# Shaping a minibinder against a DUF7344 protein

The target was a DUF7344 domain-containing protein from *Natronomonas salina*, possibly a single domain of it: MARVDYLDEILHALADQQRRYALYYLQEADDEVDVESLVRQVDAWTTGKPVADLTDDELQPLLVEFRHNHLEALREAGCIEYDERSGVVRYRDPPRILEAVLNVLAPIEHPERN

The starting design was a 76-residue minibinder: SAAAERIRRYLDFLTLLSSIVKKAQRENVKITEDDVEEVMKLVIVVYPEGVKEGDSIDTALEKAKRQLREELAALQ

Here is the predicted structure of the unmutated complex.
Amino acid sequence: MARVDYLDEILHALADQQRRYALYYLQEADDEVDVESLVRQVDAWTTGKPVADLTDDELQPLLVEFRHNHLEALREAGCIEYDERSGVVRYRDPPRILEAVLNVLAPIEHPERN
Amino acid sequence: SAAAERIRRYLDFLTLLSSIVKKAQRENVKITEDDVEEVMKLVIVVYPEGVKEGDSIDTALEKAKRQLREELAALQ
């Protein structure tokens, strides 16, 4: 029962494309990332539009969704730390199972693999 | 129902994973043995009664997807 609940959190985190894209972006960062930059890049990958096309007005509802949904799911799965006061996200060493799934998925689905 | 939604979510994810593994194999994209072993642990937990440690990842994913389809049908 407890082991199933743990895997459910991992599967929940991975089941959303934007959460997977967020993890890919964070894996490639050398340091902590501000949540706004994260959301802009994830949206650009999701929509296929250049990052520059996203206006500040379009960003706000996406930022709210990330702060209140996606970041919590990633934190509960053990993938990130999020500092709400500074607005920065830091990648943590994820559970090995989660890391392995990303390693399998990314070579095929990562939007920048061209 | 909540149970059916959870099973559908798992089935959708395993279907994605299965298609990506097959595409990686056809395109000769290497997947490390360590990563396969970890992914198999997740697949086994989804369907512990039928997925064996000797199964290939393809076989394990097909068994787990079939089991989830049957469970979903039984709830509807």

The site was mostly helical, with hydrophobic target residues (L7, L11, L14, V101, V104, L105, I108) alongside charged ones (D8, E9, R96, E109, R113). The binder met it with helix 1, helix 2 and the loop between them. All structures and effects on binding described here were computed, not measured.

Each step made one or more swaps in the reference, meaning the best design so far. Below, target residues are always labeled as such, and all others belong to the binder.

## Step 1: L17F + E38Q

L17 in helix 1 grazed target V104 and L105, while E38 in helix 2 rested against target R96 and A100. The pair of swaps was computed to be unfavorable and was dropped. F17 packed more fully, Q38 kept the same neighbors, and D34 gained a salt bridge to target R96, so the contacts did not explain the loss.

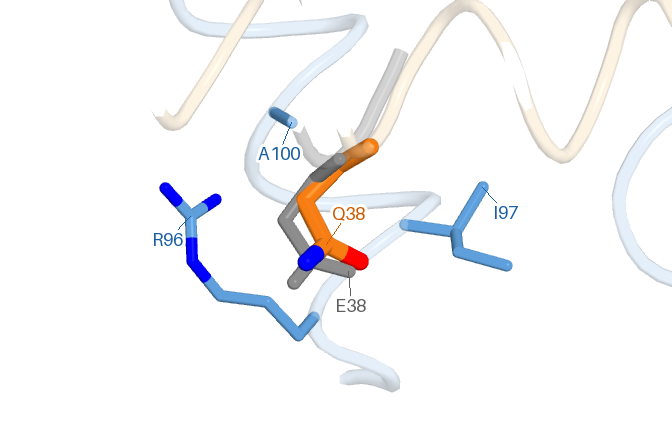
E38Q, with the old side chain in gray, the new one in orange, and target R96, I97 and A100 in blue. In every panel, a dashed line is a polar contact in that particular model; the description keeps to bonds found in a majority of the models.

## Step 2: L17Q + L42H

L17 had only its light contacts, whereas L42 in helix 2 lay against target L11 and I97. These swaps were expected to reduce affinity. The binder adopted a different pose, with Q17 brushing target H12 and H42 lacking a steady partner. Polar side chains probably suited these hydrophobic surfaces poorly.

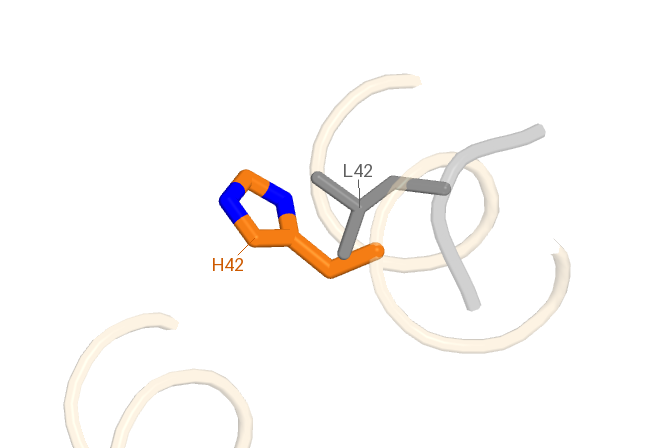
L42H, with the old binder laid onto the new pose and no target residue near enough to draw.

## Step 3: I20L

I20 in helix 1 sat against target L105, I108 and E109. Leucine was computed to be strongly unfavorable. It kept target L105 and I108 but lost target E109, and contacts elsewhere rearranged. Since the two side chains differ only in branching, shape seemed to matter beyond hydrophobicity.

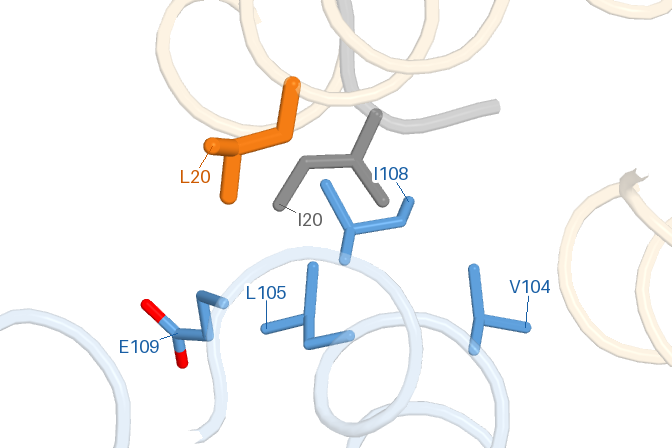
I20L with target V104, L105, I108 and E109.

## Step 4: R9N + D34N

R9 in helix 1 formed a salt bridge with target D8, and D34 in helix 2 just reached target R96. Neutralizing both was expected to reduce affinity, so the starting design remained the reference. Neither asparagine held a steady contact, and D35 lost its bridge to target R96. Weaker charge pairing was a plausible cause.

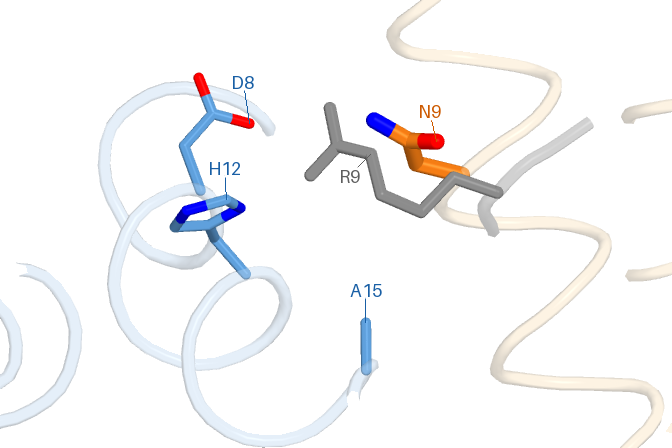
R9N with target D8, H12 and A15.

## Step 5: L42I

L42 packed against target L11 and I97. The swap to isoleucine was computed to be favorable, and this design became the reference. I42 kept both partners and added target L7, while E27 gained a salt bridge to target R113. Branching nearer the backbone apparently fitted this hydrophobic patch better.

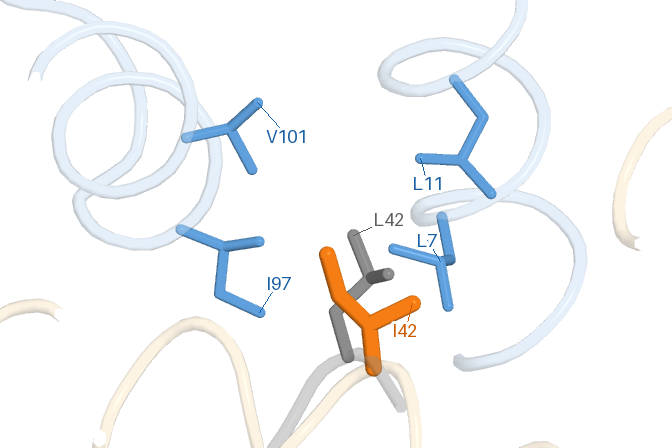
L42I with target L7, L11, I97 and V101.

## Step 6: R6L + L16I + K23Y

In helix 1 of the new reference, R6 bridged to target D8, L16 touched target L105, and K23 leaned on target I108. The combination was expected to reduce affinity sharply. The binder could no longer be placed reliably. Losing the salt bridge may have contributed, but no swap was tested alone.

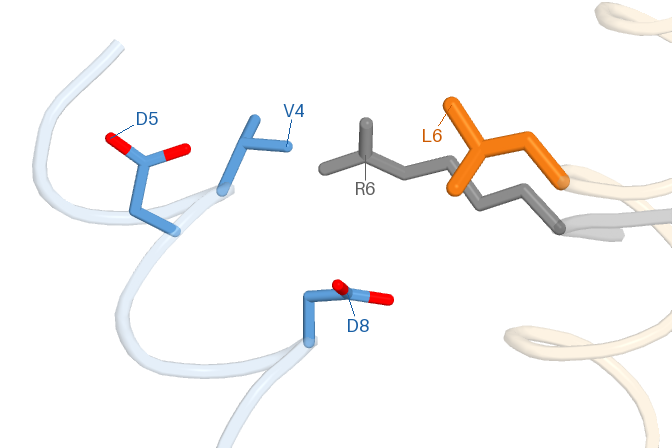
R6L with target V4, D5 and D8.

## Step 7: R6Q + A24N + E38N

R6 paired with target D8, A24 in helix 1 touched target I108, and E38 met target R96 and A100. Three amides in their place were computed to be highly unfavorable. The pose became uncertain, perhaps because two charges vanished while a polar group arrived at a hydrophobic contact.

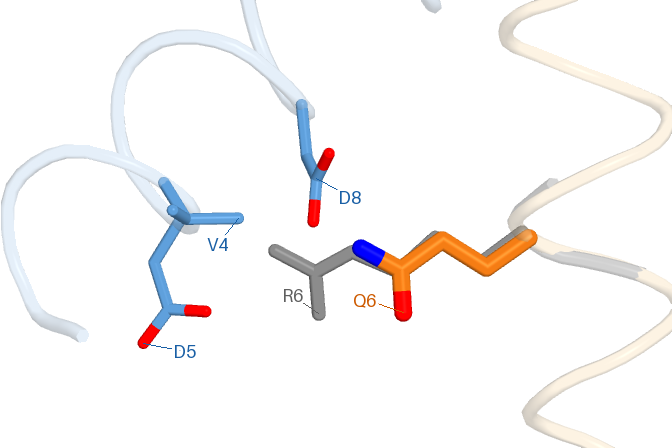
R6Q, laid onto the earlier pose, with target V4, D5 and D8.

## Step 8: E38K

E38 lay against target R96 and A100. Reversing its charge was expected to reduce affinity greatly, and no dependable pose emerged. Repulsion between lysine and target R96 was a likely reason.

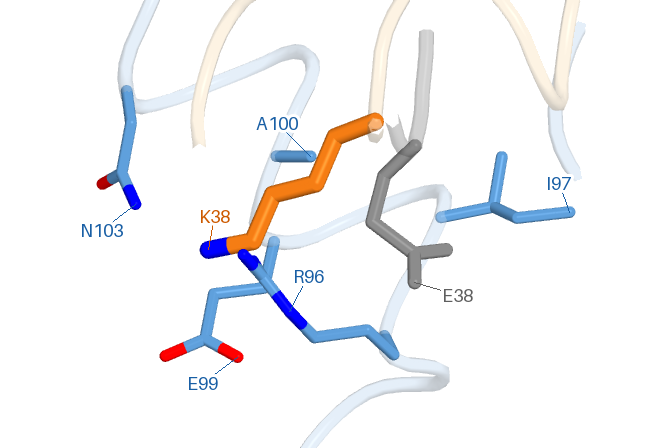
E38K, laid onto the earlier pose, with target R96, E99, A100 and N103.

## Step 9: Y10R

Y10 in helix 1 packed against target L7, D8 and L11 and hydrogen-bonded to that aspartate. Arginine was computed to be strongly unfavorable. R10 made a salt bridge with target D8 but left both leucines. In this design, the charge pair apparently could not repay the lost ring packing.

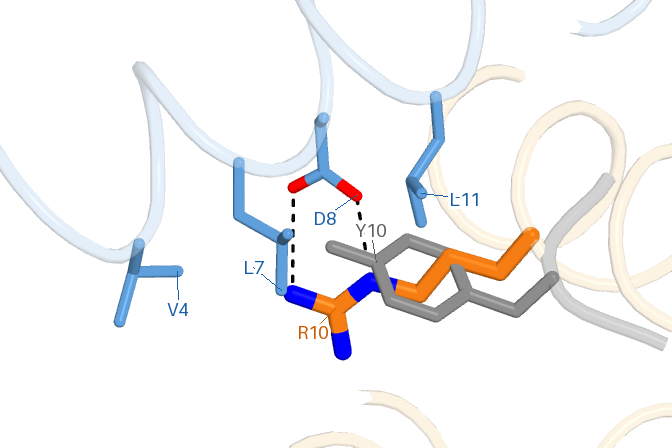
Y10R with target V4, L7, D8 and L11.

## Step 10: F13Y + A24F + I42L

F13 in helix 1 nestled among target L11, L14 and V101. A24 touched target I108, and I42 met target L7, L11 and I97. Together the swaps were expected to reduce affinity severely, leaving no trustworthy pose. A buried hydroxyl, crowding at position 24 and the reversal of step 5 were all possible causes.

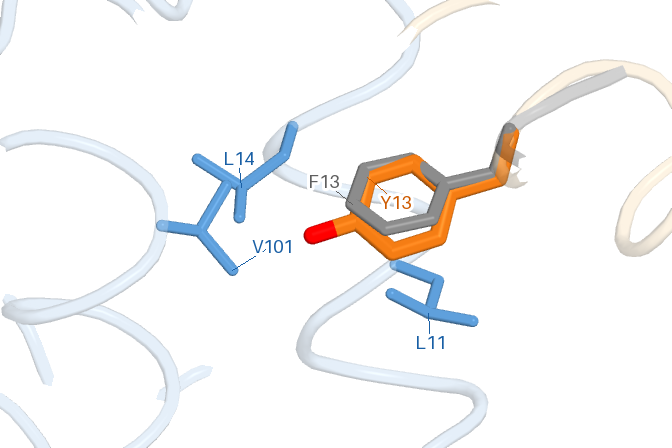
F13Y, laid onto the earlier pose, with target L11, L14 and V101.

## Step 11: V29I

V29 in the loop touched target P107 and I108. The extra carbon was computed to be unfavorable. I29 retained only target P107, although R9 regained its bridge to target D8. The lost loop contact may have mattered in this background.

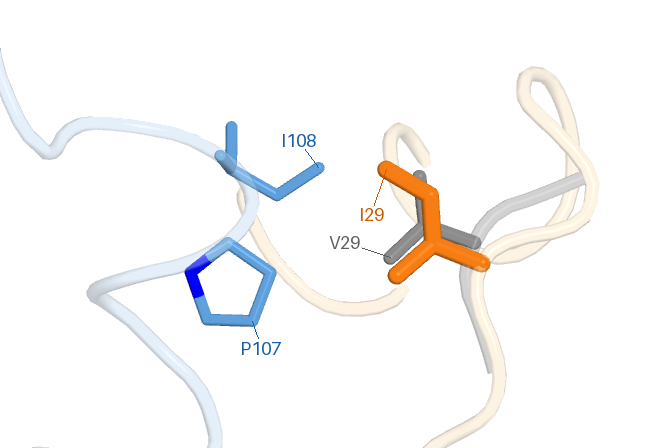
V29I with target P107 and I108.

## Step 12: Y10K

Y10 still covered target L7, D8 and L11. Lysine was expected to reduce affinity by a wide margin, and the binder's placement was unresolved. A flexible, charged chain was probably a poor substitute for the ring in this arrangement.

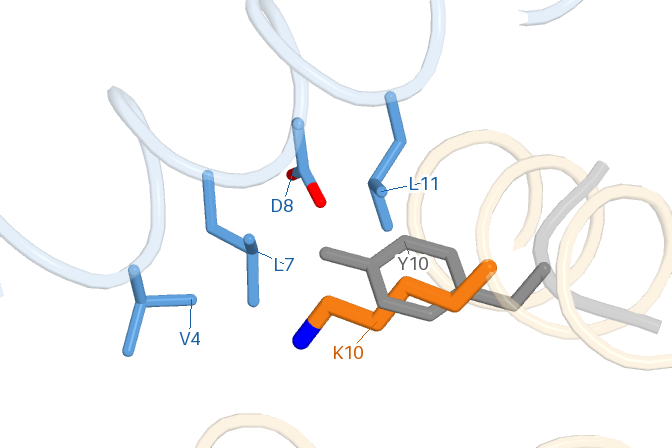
Y10K with target V4, L7, D8 and L11.

## Step 13: Y10I

Isoleucine next replaced Y10, which both packed against the target and hydrogen-bonded to target D8. The result was computed to be very unfavorable. I10 touched only target L11, while R9 bridged to target D8. Hydrophobicity alone seemed insufficient without tyrosine's reach and hydroxyl.

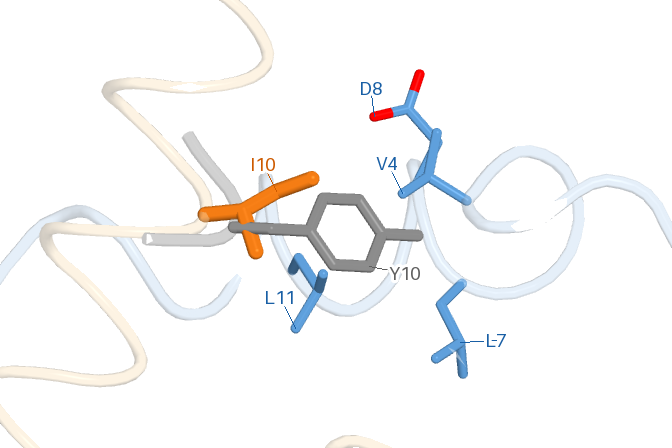
Y10I with target V4, L7, D8 and L11.

## Step 14: D34K

D34 made only glancing contact with target R96. The charge reversal was expected to reduce affinity steeply, and it gave no reliable pose. Charges act at a distance, so lysine may have repelled that arginine even from the edge of the interface.

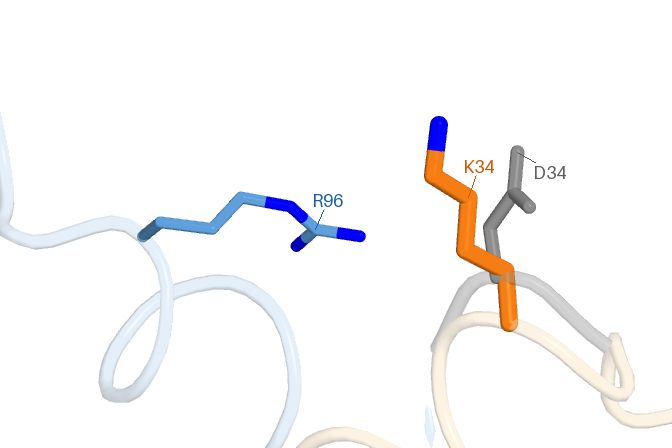
D34K with target R96.

## Step 15: R9K + V29I

In the reference, still the design from step 5, R9 grazed target H12 and V29 touched target P107 and I108. This pair was expected to enhance affinity, and both swaps were carried forward. K9 still grazed target H12, I29 touched only target P107, and K41 gained packing against target I97.

Because V29I alone had been unfavorable against the same reference, R9K appeared to make the difference, either by itself or together with I29. The local contacts did not reveal why.

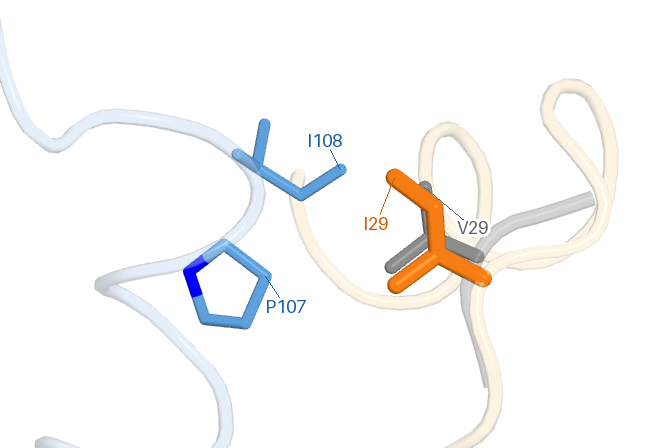
V29I with target P107 and I108.

## Step 16: F13I + E27Y

F13 packed among target L11, L14 and V101, and E27, late in helix 1, bridged to target R113. Replacing both was computed to be strongly unfavorable, with no credible pose. Losing the aromatic ring, the salt bridge or both could have been responsible.

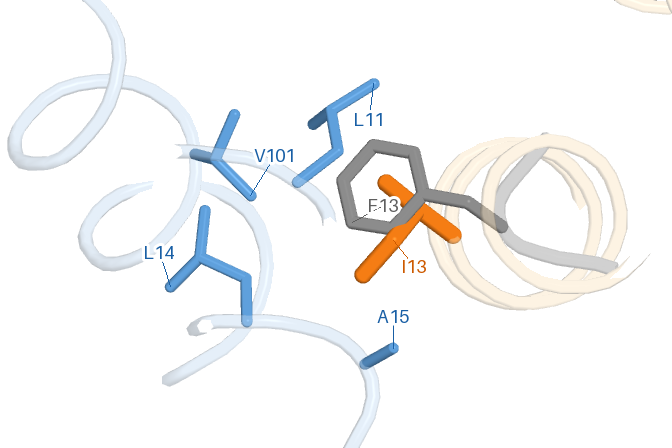
F13I with target L11, L14, A15 and V101.

## Step 17: V39L

V39 in helix 2 sat against target A100 and V101. Leucine was expected to reduce affinity greatly. L39 added target V104, and R6 and V45 gained contacts near the target's N-terminus, but A24 left target I108 and K41 left target I97. The larger side chain may have wedged the surfaces out of alignment, so new contacts did not mean a better fit.

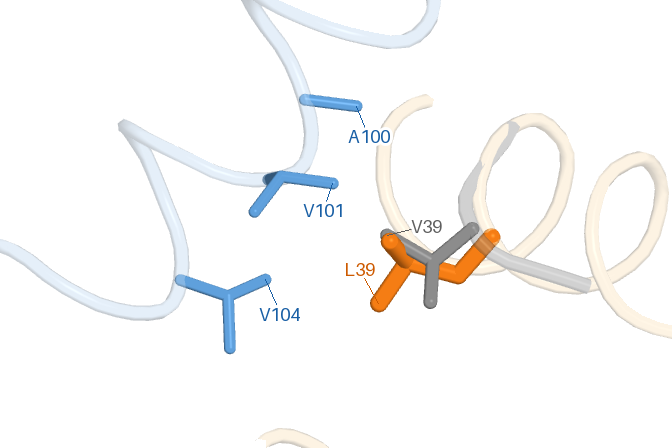
V39L with target A100, V101 and V104.

## Step 18: A24E + E27D + E38N

A24 touched target I108, E27 paired with target R113, and E38 met target R96 and A100. The trio was computed to be highly unfavorable and left the pose in doubt. Possible causes included a charge at a hydrophobic contact, a shortened acid and a lost negative charge.

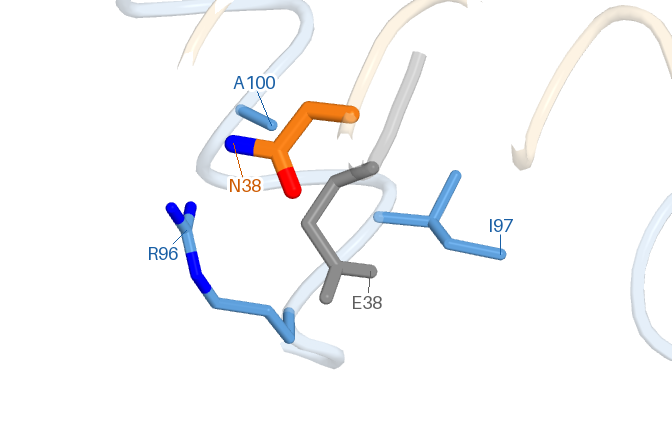
E38N, laid onto the earlier pose, with target R96, I97 and A100.

## Step 19: Y10R + L16A + D35Q

Y10 packed against target M1, L7, D8 and L11, keeping its hydrogen bond, and L16 grazed target R20. D35 in helix 2 bridged to target R96, touched target A100 and hydrogen-bonded to target N103. The combination was expected to enhance affinity and became the reference.

The pose shifted. R10 bridged to target D8, A16 packed against target A15, and Q35 brushed target P107 and I108. K9 gained a bridge to target E9, while K23 and A24 left target I108. Y10R alone had been strongly unfavorable in step 9, so its effect evidently depended on context. Perhaps shrinking residue 16 and releasing D35 let the binder settle where arginine was useful, but no single swap could be credited.

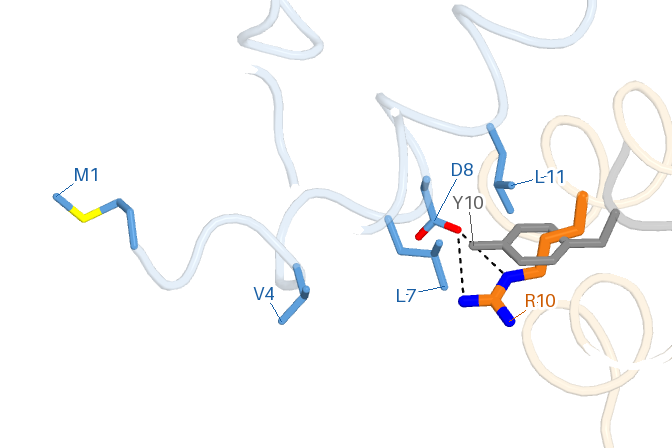
Y10R with target M1, V4, L7, D8 and L11.

## The best design and what the target favors

Step 19 gave the best design overall: SAAAERIRKRLDFLTALSSIVKKAQRENIKITEDQVEEVMKIVIVVYPEGVKEGDSIDTALEKAKRQLREELAALQ

It carried R9K + Y10R + L16A + V29I + D35Q + L42I. Its interface was confidently predicted, and it was computed to be far more favorable than the start.

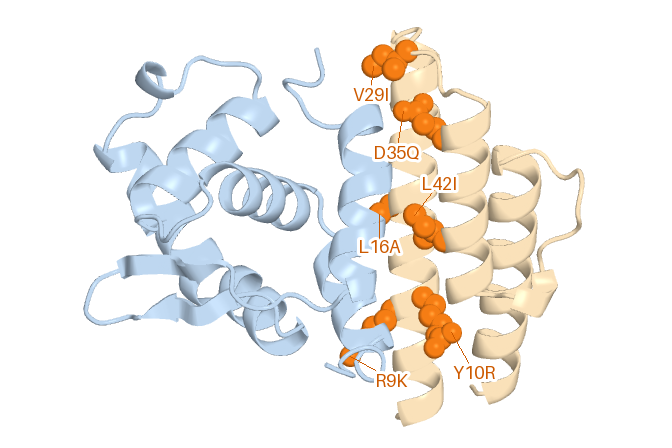
The final complex, with the target in pale blue, the binder in pale orange, and side chains that differ from the start as orange spheres.

The predictions favored a closely fitted hydrophobic core. F13 lay against target L11, L14, A15 and V101, and I20 against target L105 and I108. I42 ended on target V101 and V104, while V45 and V46 covered target L7 and L11, respectively. Branching next to the backbone was preferred over leucine at positions 20, 39 and 42. The case for phenylalanine at 13 and alanine at 16 was less direct, since neither position was changed alone.

Beside this core, the favored design set positive R6, K9 and R10 against target D8 and E9. Position 10 preferred tyrosine in the earlier pose, and arginine was favored only with companion swaps and a shifted pose.

The predictions argued against lysine at 34 or 38, near target R96, and more tentatively against polar groups at 17, 24 and 42. Those preferences came from designs before the final shift and would need rechecking in the new pose.